# Mutating a minibinder against a PemK/MazF family toxin

The target is a type II toxin-antitoxin system PemK/MazF family toxin from Bacillota, or possibly one domain of it: MNSKNSSTRAKLDQDRRQAKHADFFFADFIVSSQMTRKSPVFIIGDSDEQDVVVCKCTSHPARNEYDIKVELKKTTSVRTNKIYTISRDQLLFKIPQTANQEEYKKIMEMLAKALHM

The starting binder has 73 residues: NGEGEEEEKEEEKEELEDFEVHLDAFIESLLKEFKEEGDPNAKVAGILLDIVRDGKLSKKDKDYILKKIMALQ

Here is the predicted structure of the unmutated complex.
Amino acid sequence: MNSKNSSTRAKLDQDRRQAKHADFFFADFIVSSQMTRKSPVFIIGDSDEQDVVVCKCTSHPARNEYDIKVELKKTTSVRTNKIYTISRDQLLFKIPQTANQEEYKKIMEMLAKALHM
Amino acid sequence: NGEGEEEEKEEEKEELEDFEVHLDAFIESLLKEFKEEGDPNAKVAGILLDIVRDGKLSKKDKDYILKKIMALQ
């Protein structure tokens, strides 16, 4: 009988289950059975227990108007036209930085434009 | 463009650098929490952080470190 649950694993699992709109996570993208690519993601959809909808992020300089700069531990662009549904299990750990009010507004504006909304 | 293979390698290198930056911050955050709580895992997290900060790790080594830090009890 374990007197305590694993605190690190439990905290990470809770973060994954509680991932919500506007959170940043570092996430895993599976390319093949032997290869994964990892990058930050911005959560835009959180209505499902198993999955989240995300925008992929990059530290590459902005390529077009859909890349919105945010200041994480490294200057990062939220790619508002690179939208994916991924499993919550692909979220590795939460990035504690958030978009400020102006950055968030720009992200949502360009996301809406990318989706013709 | 006709240099897609070289461009893909440059993107992969940038992603590995991003991974290292965020992995460092994640381990540092855990180390701080472990120290505040008096959790003996502070020692292990400190060792793993030192290894990440050495800066010579392959992608597989970084993946391994992430797995170890996530498995701490």
């Amino acid at each position: 009988m374990n007197s305590k649950n694993s605190s690190t694993r439990a905290k990470l699992d809770q973060d994954r289950r509680q991932a919500k709109h506007a959170d940043f996570f570092f996430a895993d993208f599976i390319v093949s059975s032997q290869m994964t690519r990892k990058s930050p993601v911005f959560i835009i959809g959180d209505s499902d227990e198993q999955d989240v909808v995300v925008c992929k992020c990059t530290s590459h300089p902005a390529r077009n108007e859909y890349d919105i700069k945010v200041e994480l531990k490294k200057t990062t662009s939220v790619r508002t036209n690179k939208i994916y549904t991924i499993s919550r299990d692909q979220l590795l750990f939460k990035i504690p930085q958030t978009a400020n009010q102006e950055e968030y507004k720009k992200i949502m504006e360009m996301l809406a434009k990318a989706l013709h909304m | 463009n006709g240099e897609g293979e070289e461009e893909e390698k440059e993107e992969e290198k940038e992603e590995l650098e991003d991974f290292e930056v965020h992995l460092d911050a994640f381990i540092e955050s855990l180390l701080k929490e472990f120290k505040e709580e008096g959790d003996p895992n502070a020692k292990v997290a400190g060792i793993l952080l030192d290894i990440v900060r050495d800066g010579k790790l392959s992608k597989k080594d970084k993946d391994y470190i992430l797995k170890k830090i996530m498995a701490l009890q």

The site combines a hydrophobic patch, including target L12, F26, L72, F93 and I95, with basic residues such as target K11, R37, K38, K73 and K74. The binder's first helix lays F19, H22 and its own F26 on the patch, while its E15, D18 and E33 form salt bridges. All structures and binding outcomes here come from computation, and none has been measured.

Each design mutates the template, meaning the best design so far, and is compared with it. Target residues are marked as such, and all others belong to the binder.

1. What do D18E and F34M do to the starting binder? Predicted affinity is much lower. In the template, D18 hydrogen-bonds to target S59 and forms a salt bridge with target K74, while F34 only grazes target T8. The mutant cannot be placed reliably. Glutamate keeps the charge but may be too long for both polar contacts, although F34M could also be responsible.

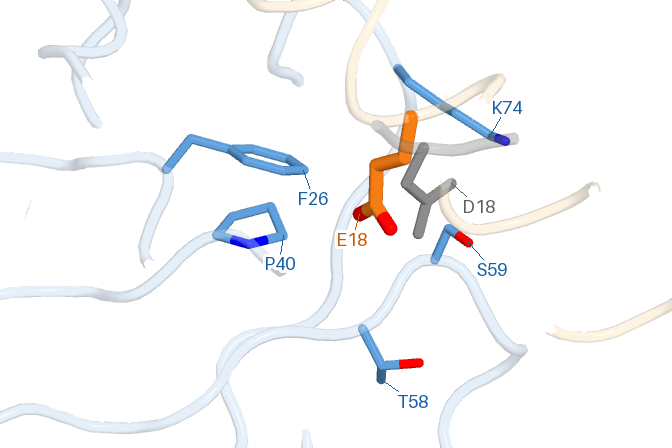
D18E beside target S59 and K74, with the old side chain in gray, the new one in orange and target residues in blue. In every panel, a dashed line is a polar contact in that particular model; the description keeps to bonds found in a majority of the models.

2. How do V21D and H22Y fare in the middle of the first helix? They are expected to hurt badly. V21 rests against target K73 and K74, whereas D21 keeps only the latter, adding a salt bridge. Y22 retains histidine's hydrophobic partners and adds hydrogen bonds to target T76 and the backbone of target K74. These gains do not explain the result, though burying polar groups may cost more than the bonds repay.

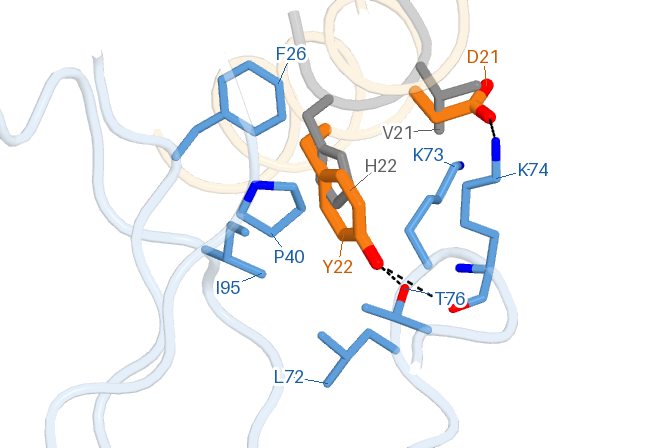
H22Y and V21D among target F26, L72, K73, K74 and T76.

3. What happens with E15Y alone? Predicted affinity is far lower. Tyrosine lies against target R37, K38 and S39 but cannot reproduce glutamate's salt bridge to target R37. The binder shifts, and the third helix loses the links from K59 to target T36 and from D63 to target K38. An acid appears to suit this basic stretch better than a neutral ring.

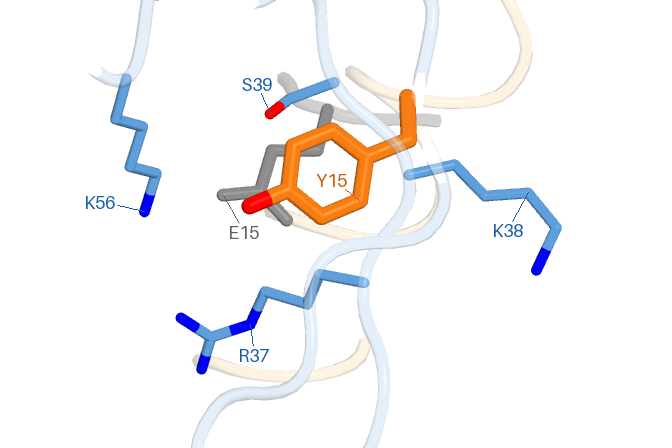
E15Y next to target R37, K38 and S39.

4. What follows from F26A with F34M? The model gives much lower affinity. The binder's F26 spans target L12 and F93, but alanine reaches only the latter, and M34 loses the faint contact with target T8. The pose moves as well. Reduced hydrophobic coverage is a plausible cause, though the two mutations are not separated.

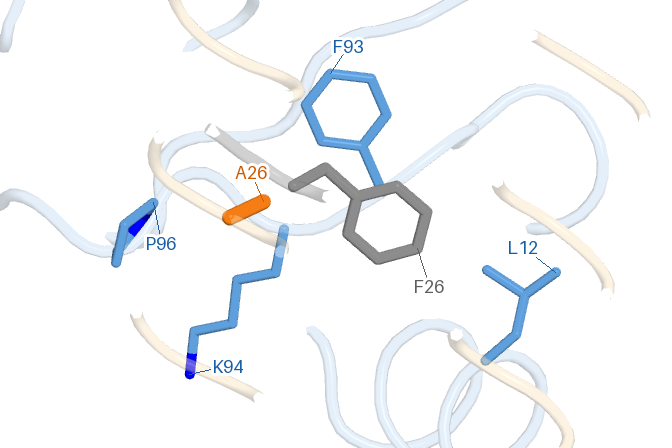
Binder F26A near target L12, F93 and P96.

5. How does H22Y do when paired with I65T? This pair is expected to hurt greatly. Position 65, on the third helix, has no lasting target contact before or after. Y22 again hydrogen-bonds to target T76 and the backbone of target K74, but the binder moves and E15 loses its salt bridge to target R37. Both tyrosine designs do poorly, which casts suspicion on H22Y without isolating it.

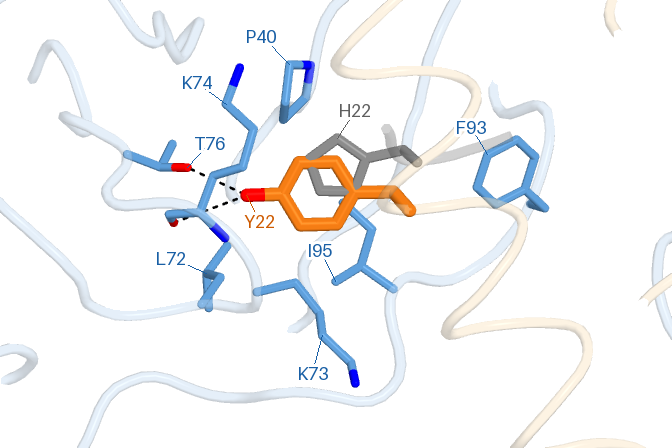
H22Y among target L72, K74, T76, F93 and I95.

6. What is the effect of E15Q and E33D? Predicted affinity falls far below the template's. Q15 touches target R37 and K38 but lacks the charge for a salt bridge. The shorter D33 scarcely reaches target K11, with which E33 pairs. Either loss could matter, and the first agrees with design 3 in suggesting that position 15 needs its charge.

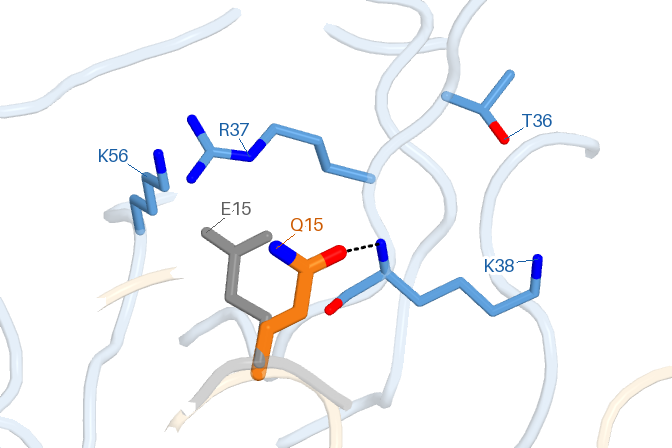
E15Q beside target T36, R37 and K38.

7. Where do E12A and F26M leave the binder? Its predicted affinity is much lower. Alanine gives up only a glancing contact with target R37. Methionine still meets target L12 and F93, but the pose shifts and K59 loses its bond to the backbone of target T36. A flexible chain may fill this spot less well than a flat ring, though E12A may contribute.

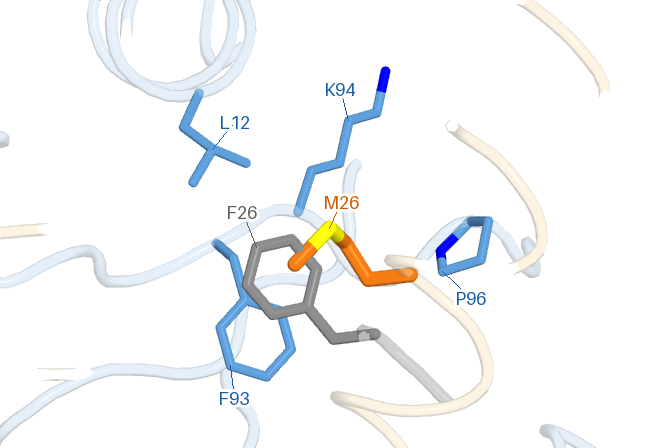
Binder F26M near target L12, F93 and P96.

8. What comes of combining E15Y with F19I? The combination is expected to hurt severely. In the template, E15 pairs with target R37, and F19 sits against target F26 and K38. The mutant has no dependable pose from which to read new contacts. Since E15Y is very costly alone, this says little about isoleucine at position 19.

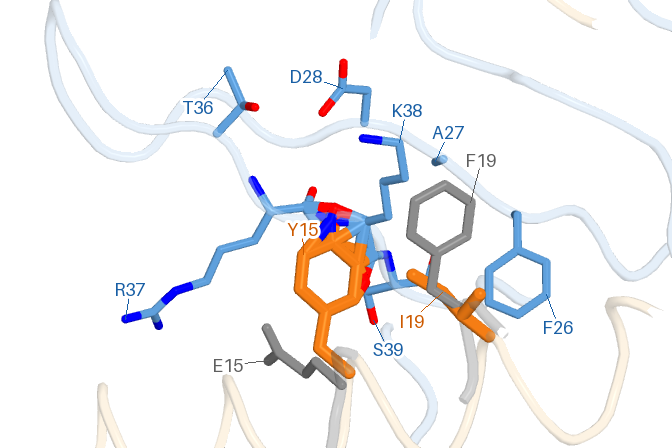
E15Y and F19I near target F26, R37 and K38.

9. Do K59Q and Q73V alter the prediction? Predicted affinity is about the same. On the third helix, Q59 keeps the hydrogen bond to the backbone of target T36 and removes a positive charge near target K38. At the chain's end, Q73 merely brushes target S7, whereas V73 meets target T8 and L12 and makes a backbone hydrogen bond to target R9. These apparent gains bring no clear benefit, so the starting binder remains the template.

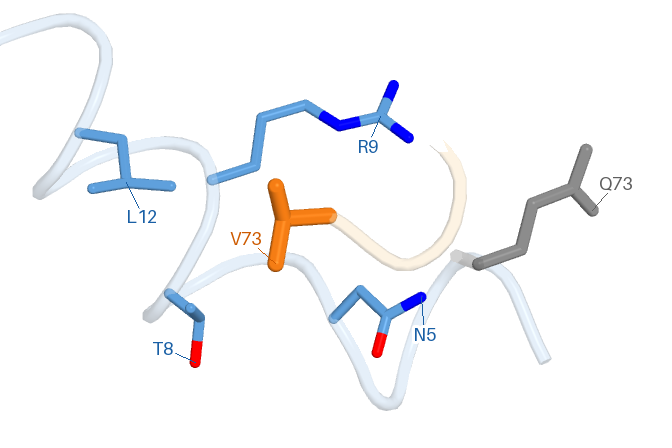
Q73V near target T8, R9 and L12, with the old binder laid onto the new pose.

10. What about A25K with Q73N? Expected affinity is far lower. A25 lies against target K73, while the binder's Q73 hardly engages the target. No reliable placement emerges for the mutant. Setting one lysine against another could cause repulsion or crowding, but Q73N cannot be excluded.

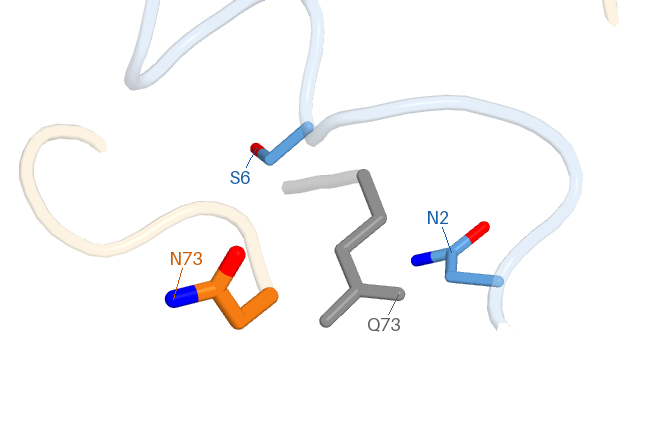
Q73N near target N2 and S6, with the variant laid onto the earlier design's pose.

11. How does the binder respond to E8Y and E33F? Predicted affinity is higher, and this design becomes the template. E8 only skims target R37, and Y8 has no stable contact here. F33 trades the salt bridge with target K11 for packing against it. The binder shifts, bringing E15 to the backbone of target K38 and D18 against target F26, while K59 and D63 lose their polar links and the binder's F26 leaves target L12. The new seating may explain the gain, which neither mutation can claim alone.

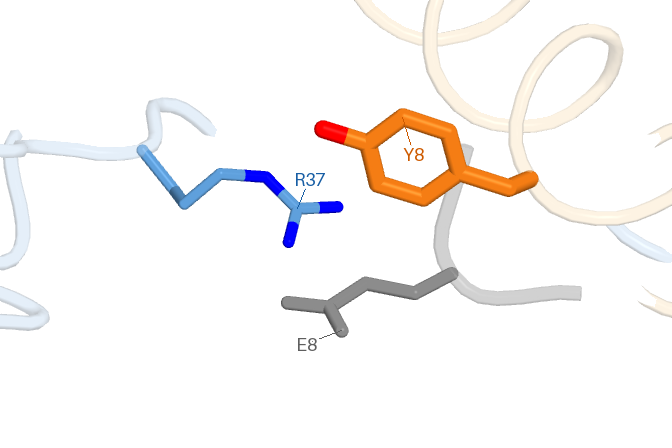
E8Y shown with target R37.

12. What do L23A and D61I do to this template? They leave predicted affinity essentially unchanged and are not kept. A23 still touches target F93, as leucine does. On the third helix, I61 gives up aspartate's salt bridge and hardly reaches target K38. Both the leucine's bulk and that bridge seem dispensable, unless opposing effects cancel.

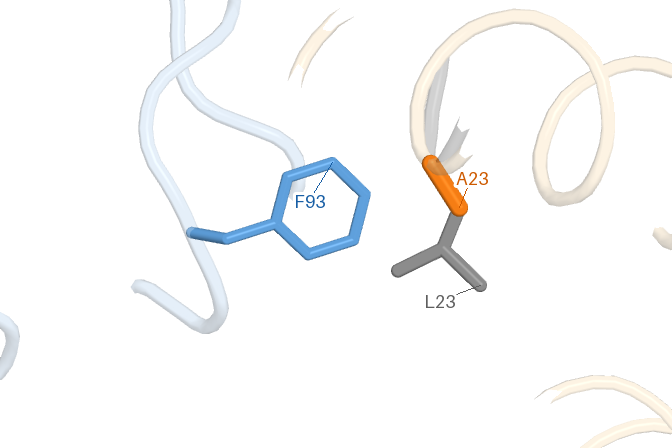
L23A beside target F93.

13. What does D54E do on the second helix? It is expected to hurt a great deal. D54 forms a salt bridge with target R16, whereas E54 finds no steady partner. The pose changes, taking I47 off target T8 and K11, and I51 off target L12. With charge unchanged, the likely lesson is that side-chain length helps seat this helix.

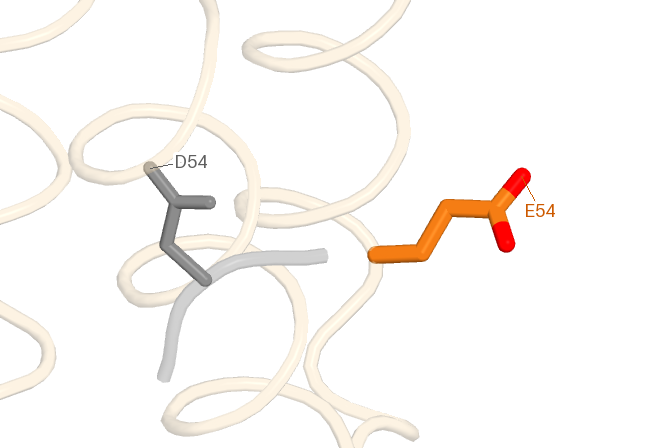
D54E with the old binder laid onto the new pose and no target residue close enough to draw.

14. How does H22W fare by itself? Predicted affinity is much lower. H22 nestles among target F26, L72, F93 and I95, and the tryptophan mutant yields no trustworthy pose. The larger ring may be hard to accommodate in this particular template.

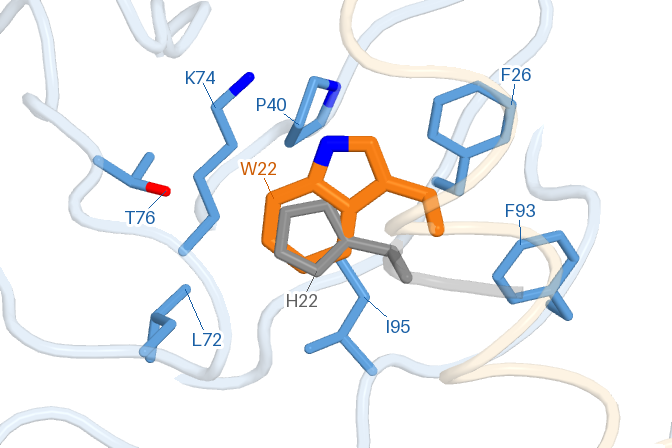
H22W among target F26, L72, F93 and I95.

15. What results from F19W with D54H? Modelled affinity is far lower. W19 keeps phenylalanine's contacts with target F26 and F93 and adds target K38. H54 touches target R16 and bonds to the backbone of target D89, but the salt bridge is gone. That loss fits design 13, although tryptophan's bulk may also count.

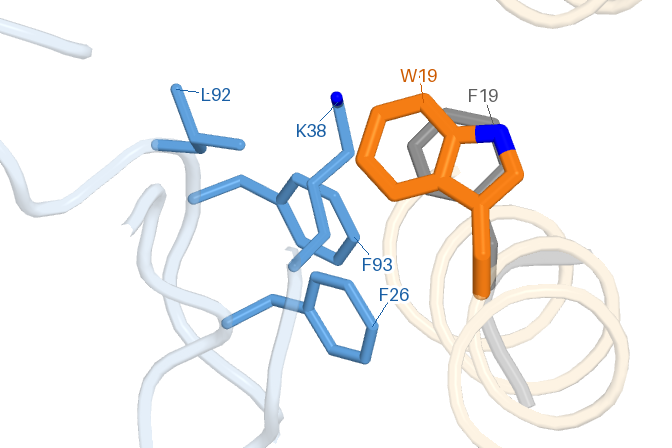
F19W near target F26, K38, L92 and F93.

16. What is the outcome of E36K, in a binder loop? It is expected to help, and it joins the template. Neither glutamate nor lysine holds a target contact here, so the contacts do not explain the gain. The charge reversal might act through the binder's own fold.

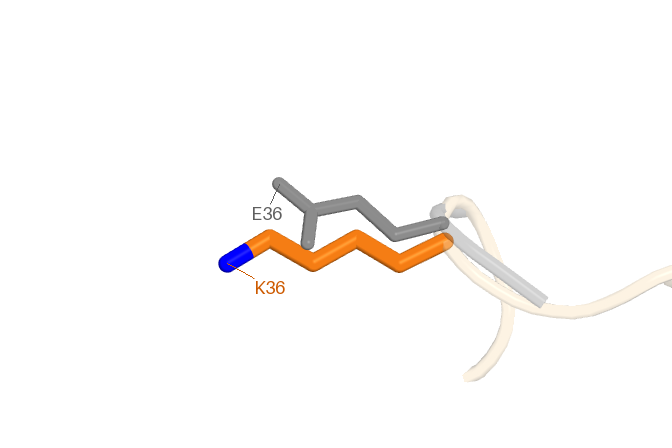
E36K, with no target residue close enough to draw.

17. How do F33E and D61M compare with the template? Predicted affinity is higher, and both are carried forward. E33 restores the salt bridge to target K11, while M61 replaces a salt bridge to target K38 with packing, something lysine's long hydrocarbon stem allows. K56 also gains a backbone hydrogen bond to target K38. Either mutation could supply the benefit, but F33 is evidently not required.

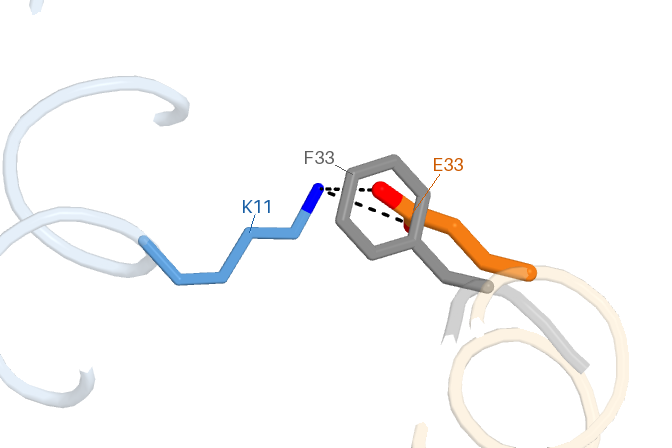
F33E beside target K11.

18. What happens when H22W comes with Y8E? Predicted affinity holds roughly level, and the template stays. Y8 by now rests on target M35, which E8 only grazes. W22 keeps histidine's partners and also reaches target K73, K74 and Q97, while A25 loses target K73. The contrast with design 14 suggests that tolerance for tryptophan depends on the rest of the binder.

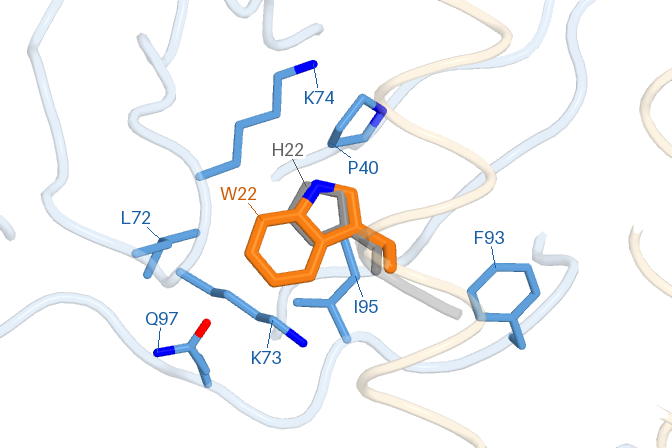
H22W among target L72, K73, K74, F93, I95 and Q97.

19. What do A25L and I51N bring? They are expected to hurt, and neither is kept. L25 retains alanine's contacts with target K73 and P96 and adds target Q97. I51 touches target L12 and F93, but N51 reaches only the former. A polar amide probably suits this hydrophobic patch poorly, though crowding by leucine is also possible.

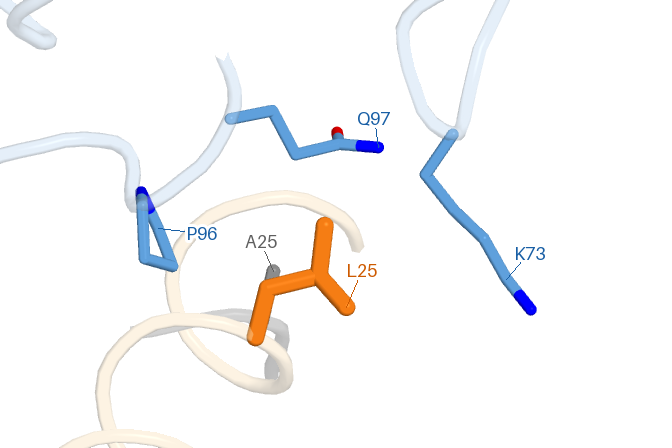
A25L near target K73, P96 and Q97.

The best overall is design 17, which differs from the start by E8Y, E36K and D61M. Its predicted affinity is much higher than the starting binder's, and its interface is modelled with confidence.

Its sequence is: NGEGEEEYKEEEKEELEDFEVHLDAFIESLLKEFKKEGDPNAKVAGILLDIVRDGKLSKKMKDYILKKIMALQ

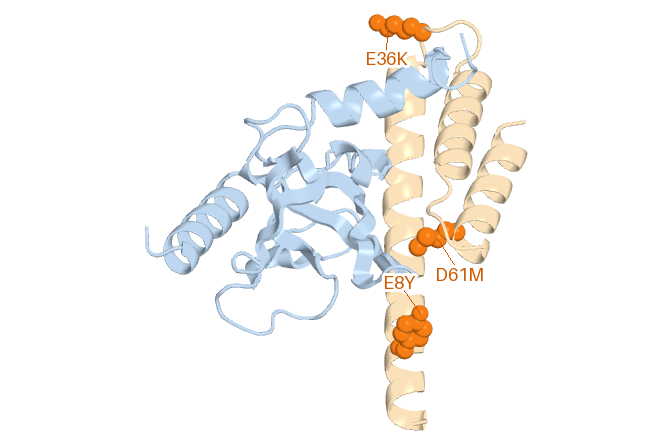
The final complex, with the target in pale blue, the binder in pale orange and the side chains that differ from the start as orange spheres.

For this target, the predictions favor a hydrophobic center edged with well-placed acids. On the first helix, the rings of F19, H22 and F26 cover target L12, F26, L72, F93 and I95, with a small A25 beside target K73 and P96. On the second, nonpolar I47 and I51 extend the coverage around target L12. At the edges, the favored acids are E15 by target R37 and K38, D18 by target S59 and K74, and D54 by target R16. There seems to be more freedom at position 33, which accepts glutamate or phenylalanine, and at positions 23 and 61. K36 is favored without any steady contact.

The clearest predicted penalties come from tyrosine at 15 and glutamate at 54, while tryptophan at 22 is costly in one setting and tolerated in another. Paired mutations argue, less firmly, against glutamine at 15, a longer acid at 18, tyrosine at 22, larger residues at 25, loss of the ring at 26 and a polar residue at 51. In these models, keeping a charge or adding contacts is not enough, and a side chain's length and shape also appear to need to suit its place.